User: A phenylalanine sits just short of the C-terminus of my target, a putative pterin-4-alpha-carbinolamine dehydratase from Sphingomonadaceae. How does this nanobody meet the surface around it?

Target sequence: MTALNDRELTAHLNSLPAWRHDAERKALHRRLSFATFADALAAMVRIGIEADKADHHPEWTNVYDRLDIWLTTHDVNGVTVRDIALARAIDAMFPA

Starting nanobody: EVQLLESGGGEVQPGGSLRLSCAASGFTFSSYGMSWYRQAPGKQREWVSTITSGGSTKYAESVKGRFTISRDNAKNTLYLQMSSLRAEDTAVYYCARGGKYYVVEDPSQVSVWGQGTLVTVKP

This is the structural model for those sequences.
């Protein structure tokens, strides 16, 4: 499995408007806001269960009602189709 | 077709109050978070407040303690009670459907907007 090149990454990001490429972390990034800490924790549980099924896990930070999620593939030090797939699954859980 | 229709805007003096309403149709209202945004002349649209499907509320810092968001799921209606109004609250206020399980603060992530209702706070 190899990291997506810039052209491939840009193509995928066109369909992931809630996500941005974080060049410093070599990751996809999305911030989710919630009304309460309990809602943020519940979201982490939902995401964690799906990530565990996919055997591909996010890096994330929770501060009160805010959750920052980074998706990256450490083996290749970059973004892969596995990160894209998890980003899409997260978007399906938290649709607008 | 999903539709949102705001009403209740008007002119008020500083310190005054207004109540905005948003009639929703075309979706299961009780299943979604709902939000208010506003756009002042010459400025970008900004998030004001969200109420989740479960009734939890969140407010922009600039309106905390002055505005109260509420919903009536039986009437498919979202409300914004505005009190202690200031000149800087002058804007077109928009109703928006929010995320199902989270708060959408970024207006670029909103999929459904109302037409807007104008609130003018006289200097």
């Amino acid at each position: 499995m190899t990291a997506l090149n810039d052209r491939e990454l840009t193509a995928h990001l066109n369909s992931l408007p809630a996500w941005r490429h974080d060049a410093e972390r070599k990751a996809l990034h999305r911030r989710l806001s919630f009304a309460t800490f309990a809602d943020a924790l519940a979201a982490m549980v939902r995401i964690g269960i799906e990530a565990d099924k996919a055997d591909h896990h996010p890096e994330w930070t929770n501060v009160y009602d805010r959750l920052d999620i980074w998706l990256t593939t450490h083996d290749v030090n970059g973004v892969t189709v596995r990160d894209i797939a998890l980003a899409r699954a997260i978007d399906a859980m938290f649709p607008a | 077709e999903v539709q949102l229709l705001e009403s209740g805007g008007g002119e008020v003096q500083p310190g005054g109050s207004l109540r905005l309403s948003c009639a929703a149709s075309g979706f299961t209202f009780s299943s979604y978070g709902m939000s208010w945004y506003r756009q002042a002349p010459g400025k970008q649209r900004e998030w004001v407040s969200t109420i989740t499907s479960g009734g939890s509320t969140k407010y922009a810092e600039s309106v905390k303690g002055r505005f109260t968001i509420s919903r009536d799921n039986a009437k498919n209606t979202l409300y914004l009670q505005m009190s202690s109004l200031r000149a800087e609250d002058t804007a077109v206020y928009y109703c928006a459907r929010g995320g199902k399980y989270y708060v959408v603060e970024d207006p670029s992530q909103v999929s459904v907007w109302g037409q807007g209702t104008l609130v003018t706070v006289k200097p």

Expert: Every structure and outcome here is computed, and none comes from a binding experiment. Numbering runs sequentially along each chain, not by an antibody scheme.

That phenylalanine is target F94, and Y101 and Y102 of the binder's CDR3 both lie against it. Binder V103 runs along target S33, F34 and A35, E105 rests on target S33, and Q109 reaches target P17 and A18. From CDR2, K58 forms a salt bridge with target D65 and a hydrogen bond to the backbone of target F34.

User: Each round is compared with the parent sequence, the best design so far. What does Y102I do?

Expert: The modelled interface improves. The tyrosine contacts target L32, F34 and F94 and hydrogen-bonds to R30 and the F94 backbone. Isoleucine gives up those bonds but keeps the nonpolar contacts. Elsewhere, binder V104 gains contact with target A96, while binder Q109 loses its bond to the target P17 backbone. A compact hydrocarbon side chain seems to suit this greasy patch. Y102I is carried forward.

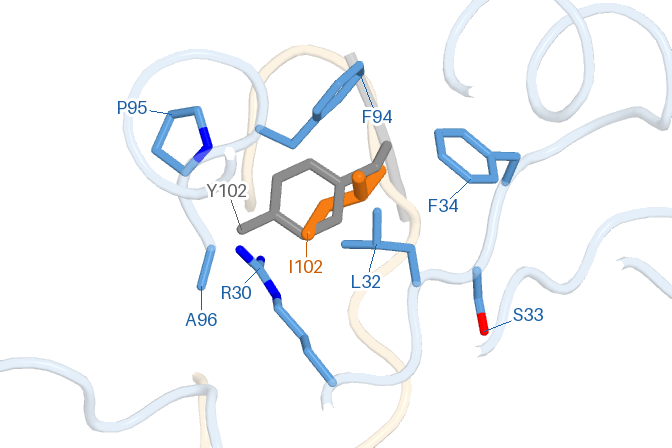
Y102I beside target R30, L32, F34 and F94, with the old side chain gray, the new one orange and target residues blue. Throughout, dashed lines are the polar contacts of just the one model drawn; the text counts only contacts that most of the models share.

User: What about K58T in CDR2?

Expert: It scores far below the parent sequence. Lysine pairs its positive charge with target D65, whereas the threonine variant cannot be placed reliably on the target. Threonine is short and uncharged, so losing the salt bridge is the likely cause.

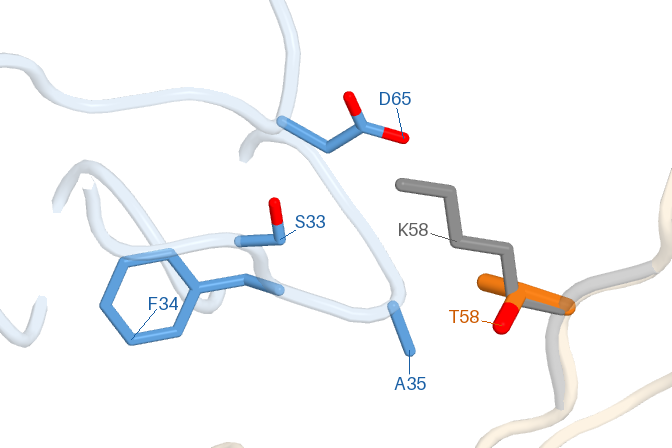
K58T, laid onto the parent's pose, near target F34 and D65.

User: And Q109V in CDR3?

Expert: This mutation is predicted to be deleterious. In the parent, glutamine only grazes target P17, A18 and A96, and valine grazes A96 alone. Such faint contacts explain little, though valine lacks glutamine's reach and hydrogen-bonding amide.

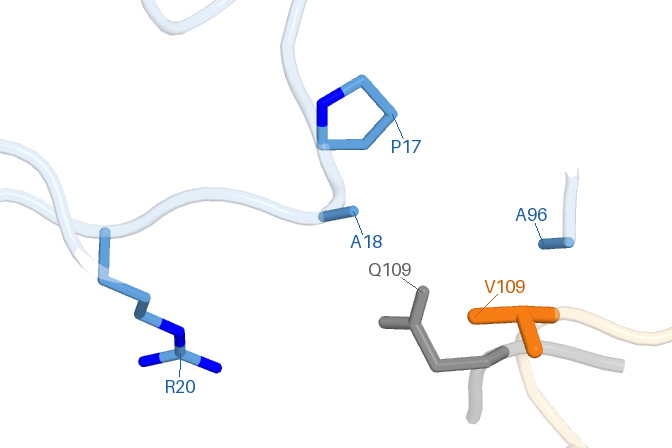
Q109V with target P17, A18, R20 and A96.

User: How does S56R in CDR2 fare?

Expert: It is predicted to be neutral. Serine merely brushes target A35, T36 and D39. Arginine lies against A35 and forms a salt bridge with D39, and binder Q109 regains its bond to target P17. The cost of ordering and desolvating a flexible, charged side chain may cancel these gains. S56 stays.

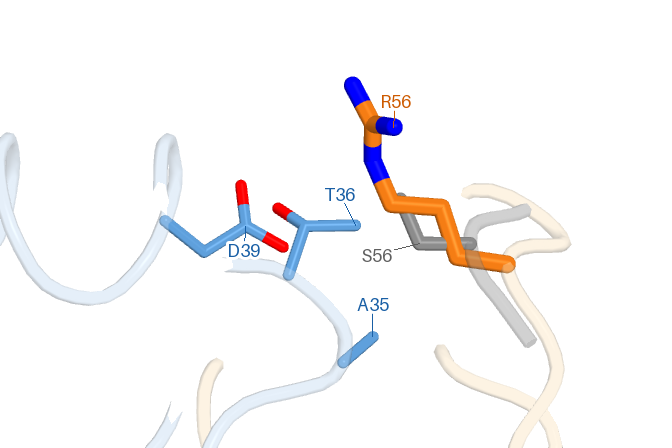
S56R with target A35, T36 and D39.

User: What happens with G33A/I102Y?

Expert: The modelled interface deteriorates. Binder G33, in CDR1, has no steady target contact, while I102 sits against target L32, F34 and F94. The variant has no dependable placement. Restoring tyrosine undoes an earlier gain, which probably matters, but the alanine may also contribute.

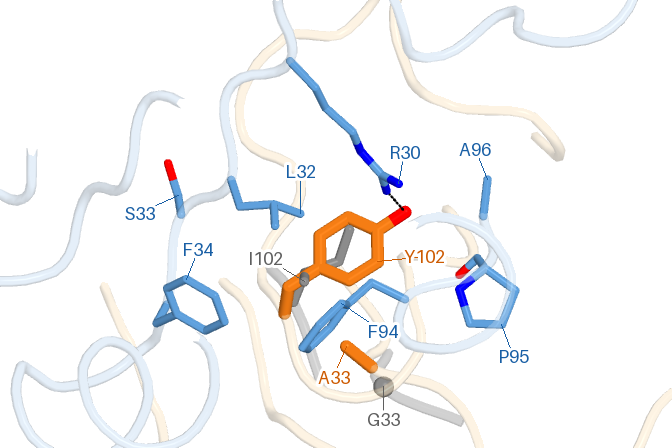
G33A/I102Y with target R30, L32, F34 and F94.

User: And G99Y, near the start of CDR3?

Expert: It scores below the parent sequence. Glycine lightly touches target P95 and A96, and tyrosine makes fuller contact with A96. However, binder I102 loses contact with target L32, binder V103 its packing against target S33, and binder V104 its contact with target A96. The bulky ring appears to displace the rest of the loop.

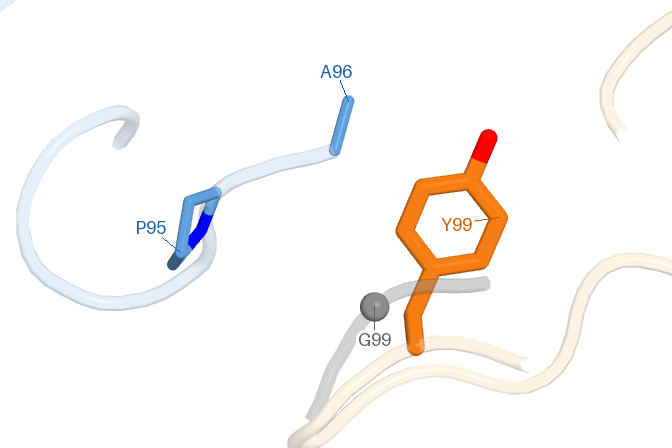
G99Y beside target P95 and A96.

User: What does S56I/I102Q do?

Expert: The pair is predicted to be strongly deleterious. Binder S56 is peripheral, whereas I102 covers target L32, F34 and F94, and the variant finds no convincing position. A polar amide on that nonpolar patch is a plausible cause, but neither mutation is tested alone.

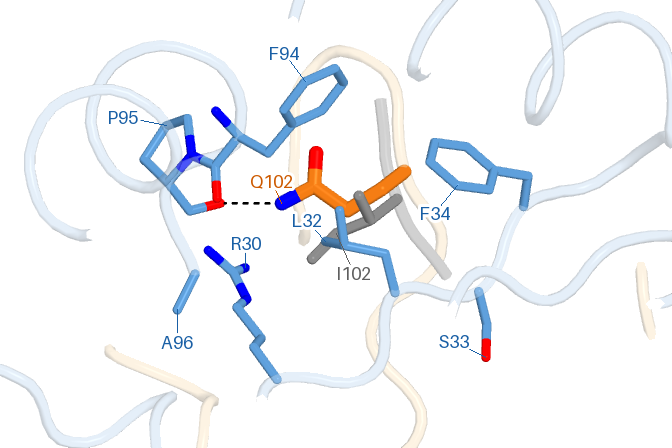
I102Q with target L32, F34 and F94.

User: How about I102P?

Expert: The modelled interface deteriorates sharply. Isoleucine's contacts with target L32, F34 and F94 give way to an uncertain arrangement. Proline has less reach and restricts the backbone, so it may both uncover the patch and bend CDR3 away from it.

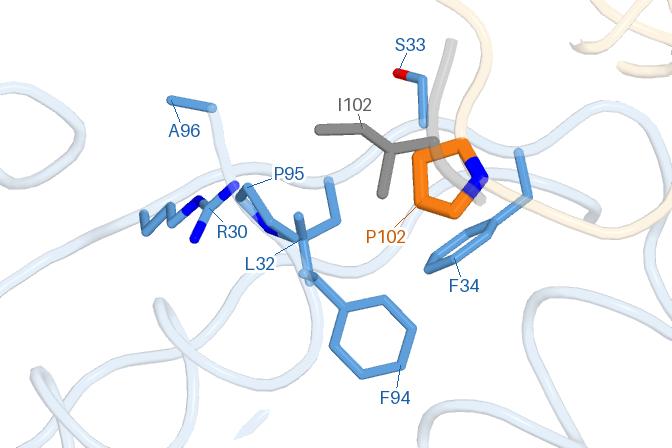
I102P near target L32, S33, F34 and F94.

User: And V103T, next door?

Expert: It scores far below the parent sequence. Valine nestles against target S33, F34 and A35 and shares a backbone-to-backbone hydrogen bond with S33. With threonine, no trustworthy complex emerges. The two side chains have nearly the same shape, with a hydroxyl replacing a methyl, which points to polarity as the problem.

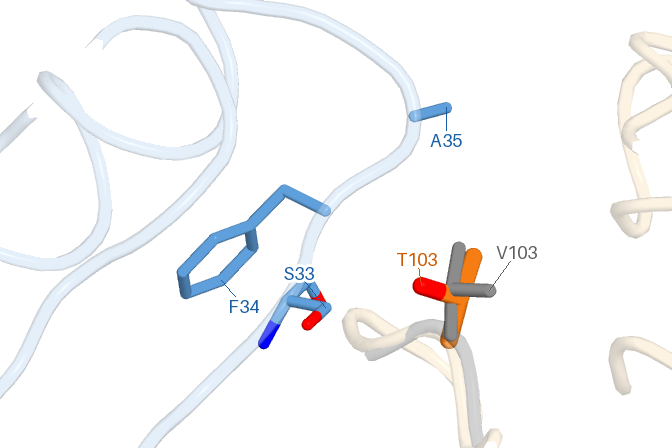
V103T alongside target S33, F34 and A35.

User: What comes of G99A?

Expert: It is predicted to be beneficial. Where glycine only skims target P95 and A96, alanine rests on A96. A methyl group seems small enough to fit without the disruption seen with tyrosine, and it may also steady the loop. G99A joins Y102I in the parent sequence.

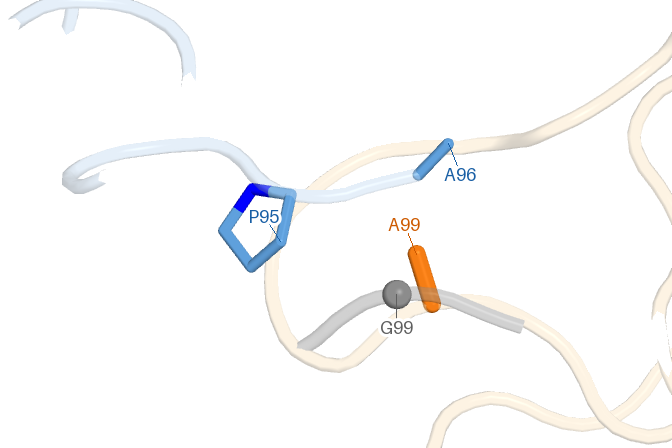
G99A beside target P95 and A96.

User: What about I102L/V103M?

Expert: The modelled interface deteriorates greatly. The parent's I102 and V103 together cover target L32 through A35 and F94, but the variant cannot be positioned with confidence. Both replacements are hydrophobic, so shape probably matters too: each removes a branch at the beta carbon, next to the backbone. Their separate effects are unresolved.

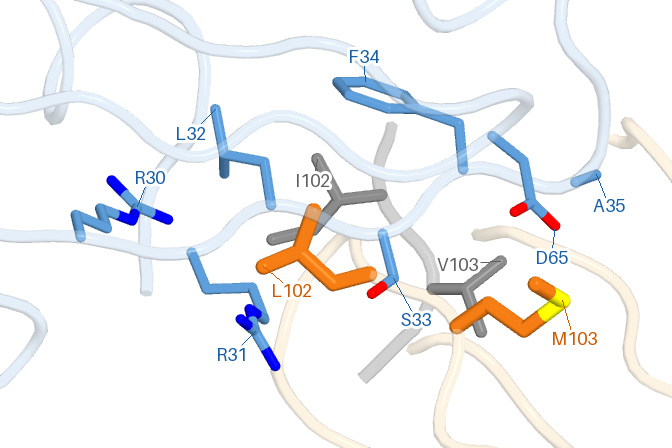
I102L/V103M with target L32, S33, F34 and A35.

User: And Y101I/V103I?

Expert: This pair scores above the parent sequence. I101 lies against target F94, as the tyrosine does. I103 keeps valine's contacts with target S33, F34 and A35, including the backbone bond, and binder Q109 recovers its bond to the target P17 backbone. With such similar contacts, this round does not show which mutation helps. Both are carried forward.

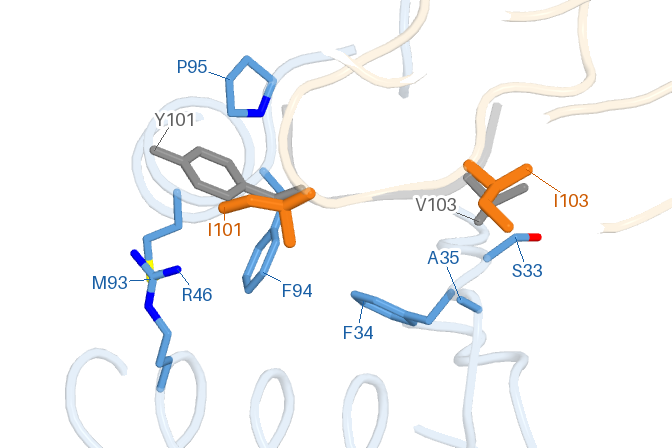
Y101I/V103I with target S33, F34, A35, R46, M93 and F94.

User: How does I103M compare?

Expert: It is predicted to be deleterious. Methionine retains the backbone bond to target S33 and the packing against S33, F34 and A35, so the contacts do not explain the drop. Its flexible, unbranched chain may hold the local conformation less well.

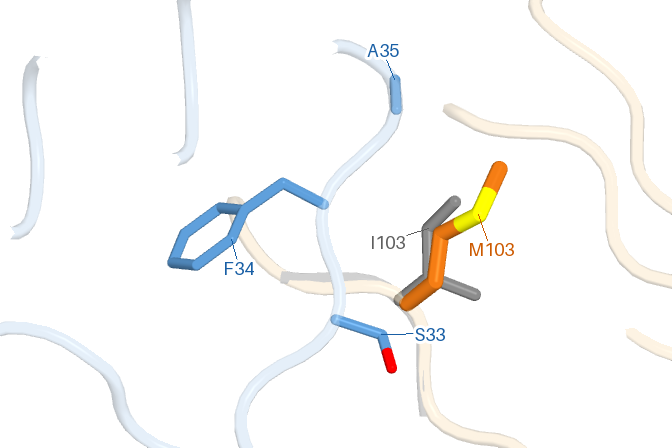
I103M alongside target S33, F34 and A35.

User: And I103Q?

Expert: That variant falls far below the parent sequence. Isoleucine's fit along target S33, F34 and A35 has no reliable counterpart with glutamine. As with threonine, a polar group seems poorly tolerated here, perhaps because it must shed water without finding a partner.

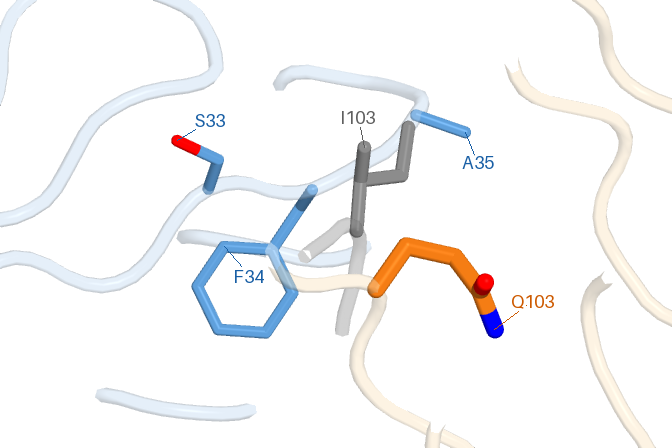
I103Q, laid onto the parent's pose, with target S33, F34 and A35.

User: What does I102Q/I103N do?

Expert: It is predicted to be highly deleterious. The isoleucines cover target L32 through A35 and F94, and with amides in their place the binder's position is uncertain. This fits a preference for nonpolar side chains, although the loss cannot be divided between the mutations.

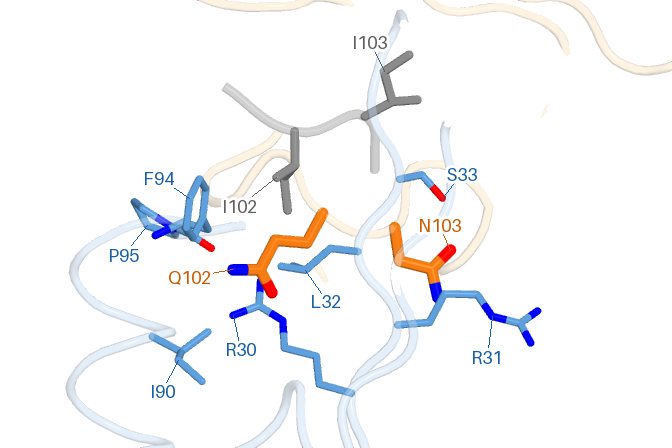
I102Q/I103N, laid onto the parent's pose, near target L32, S33, I90 and F94.

User: What about I103V?

Expert: It scores about level with the parent sequence. Valine makes the same backbone bond and contacts along target S33, F34 and A35, and binder K58 gains a hydrogen bond to the target F34 backbone. Since valine serves about as well, the earlier gain from Y101I/V103I probably comes mainly from Y101I. The parent keeps I103.

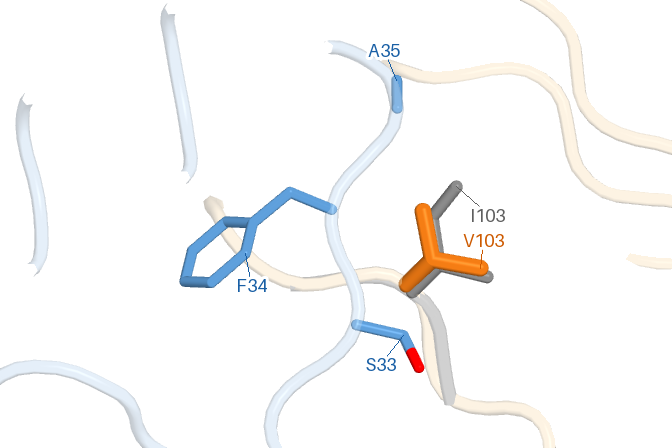
I103V alongside target S33, F34 and A35.

User: And S56R/I103V together?

Expert: The modelled interface is essentially unchanged in quality. Serine hardly reaches target A35, while arginine leans on A35 and T36, this time without a salt bridge to D39. Valine preserves isoleucine's contacts, and binder K58 again bonds to the target F34 backbone. This agrees with each mutation's neutral result alone, and neither is adopted.

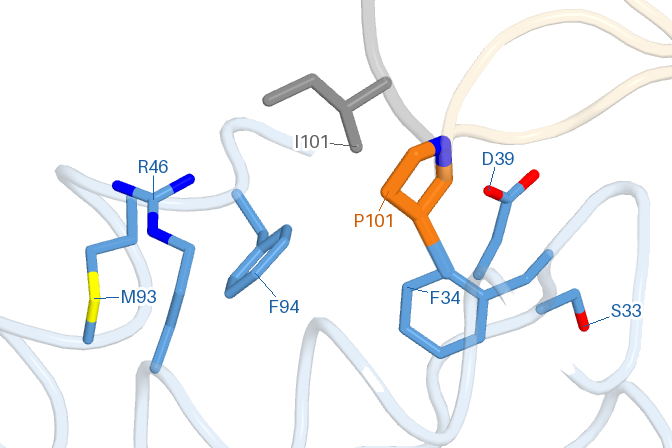
The I103V mutation of this pair, with target S33, F34 and A35.

User: How does I101P/E105R fare?

Expert: It scores far below the parent sequence. I101 contacts target F94 and E105 only brushes target S33, while the variant has no well-defined placement. Proline could distort CDR3, and the charge reversal could alter its electrostatics, but this round cannot separate the two.

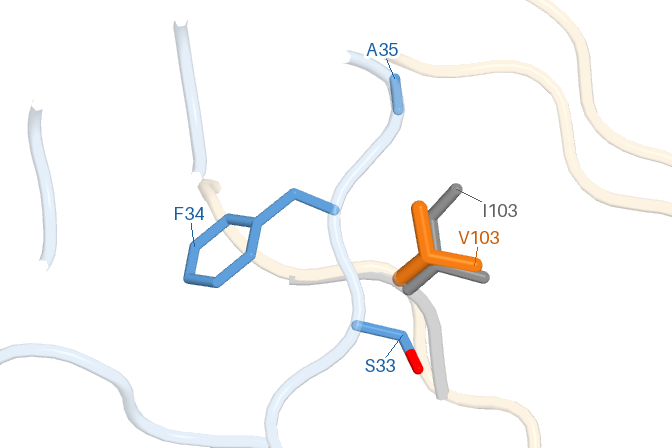
I101P with target F34, R46, M93 and F94.

User: What happens with A99G/Q109D?

Expert: The modelled interface deteriorates severely. Alanine's contact with target A96 fades to glycine's light touch on P95 and A96. Glutamine bonds to the target P17 backbone and rests on A18, whereas the shorter, charged aspartate only skirts P17, A18 and A96. Both losses may contribute, and the parent is retained.

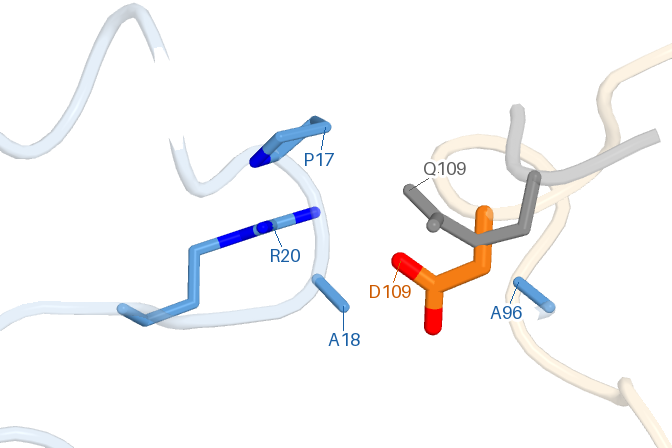
Q109D with target P17, A18, R20 and A96.

User: Which design comes out best overall?

Expert: The one carrying G99A/Y101I/Y102I/V103I. It scores far above the starting nanobody, and its predicted interface is moderately confident. Whether it really binds is unknown.

Final sequence: EVQLLESGGGEVQPGGSLRLSCAASGFTFSSYGMSWYRQAPGKQREWVSTITSGGSTKYAESVKGRFTISRDNAKNTLYLQMSSLRAEDTAVYYCARGAKIIIVEDPSQVSVWGQGTLVTVKP

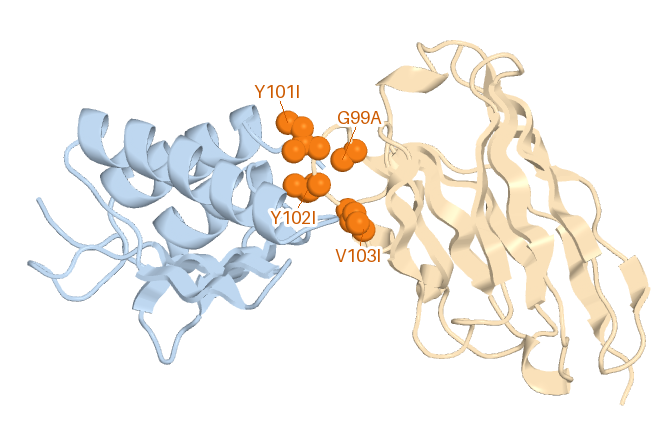
The whole final complex, with the target pale blue, the binder pale orange and the side chains that differ from the start as orange spheres.

User: So what does this target want from a binder?

Expert: The predictions favor a run of nonpolar, beta-branched residues in CDR3. That means isoleucine at binder position 101 against target F94, isoleucine at 102 against target L32, F34 and F94, and isoleucine or valine at 103, where the backbone hydrogen-bonds to target S33.

Around that core, they favor a small alanine at 99, which joins binder V104 on target A96, a lysine at 58 to pair with target D65, and a glutamine at 109 to reach target P17 and A18. Arginine at binder position 56 adds contacts without a predicted benefit.

They argue against polar residues or methionine at 103, proline or tyrosine at 102, a bulky ring at 99, and shorter replacements for K58 or Q109. Glutamine or leucine at 102, proline at 101 and arginine at 105 also look risky, though each appears only alongside another mutation.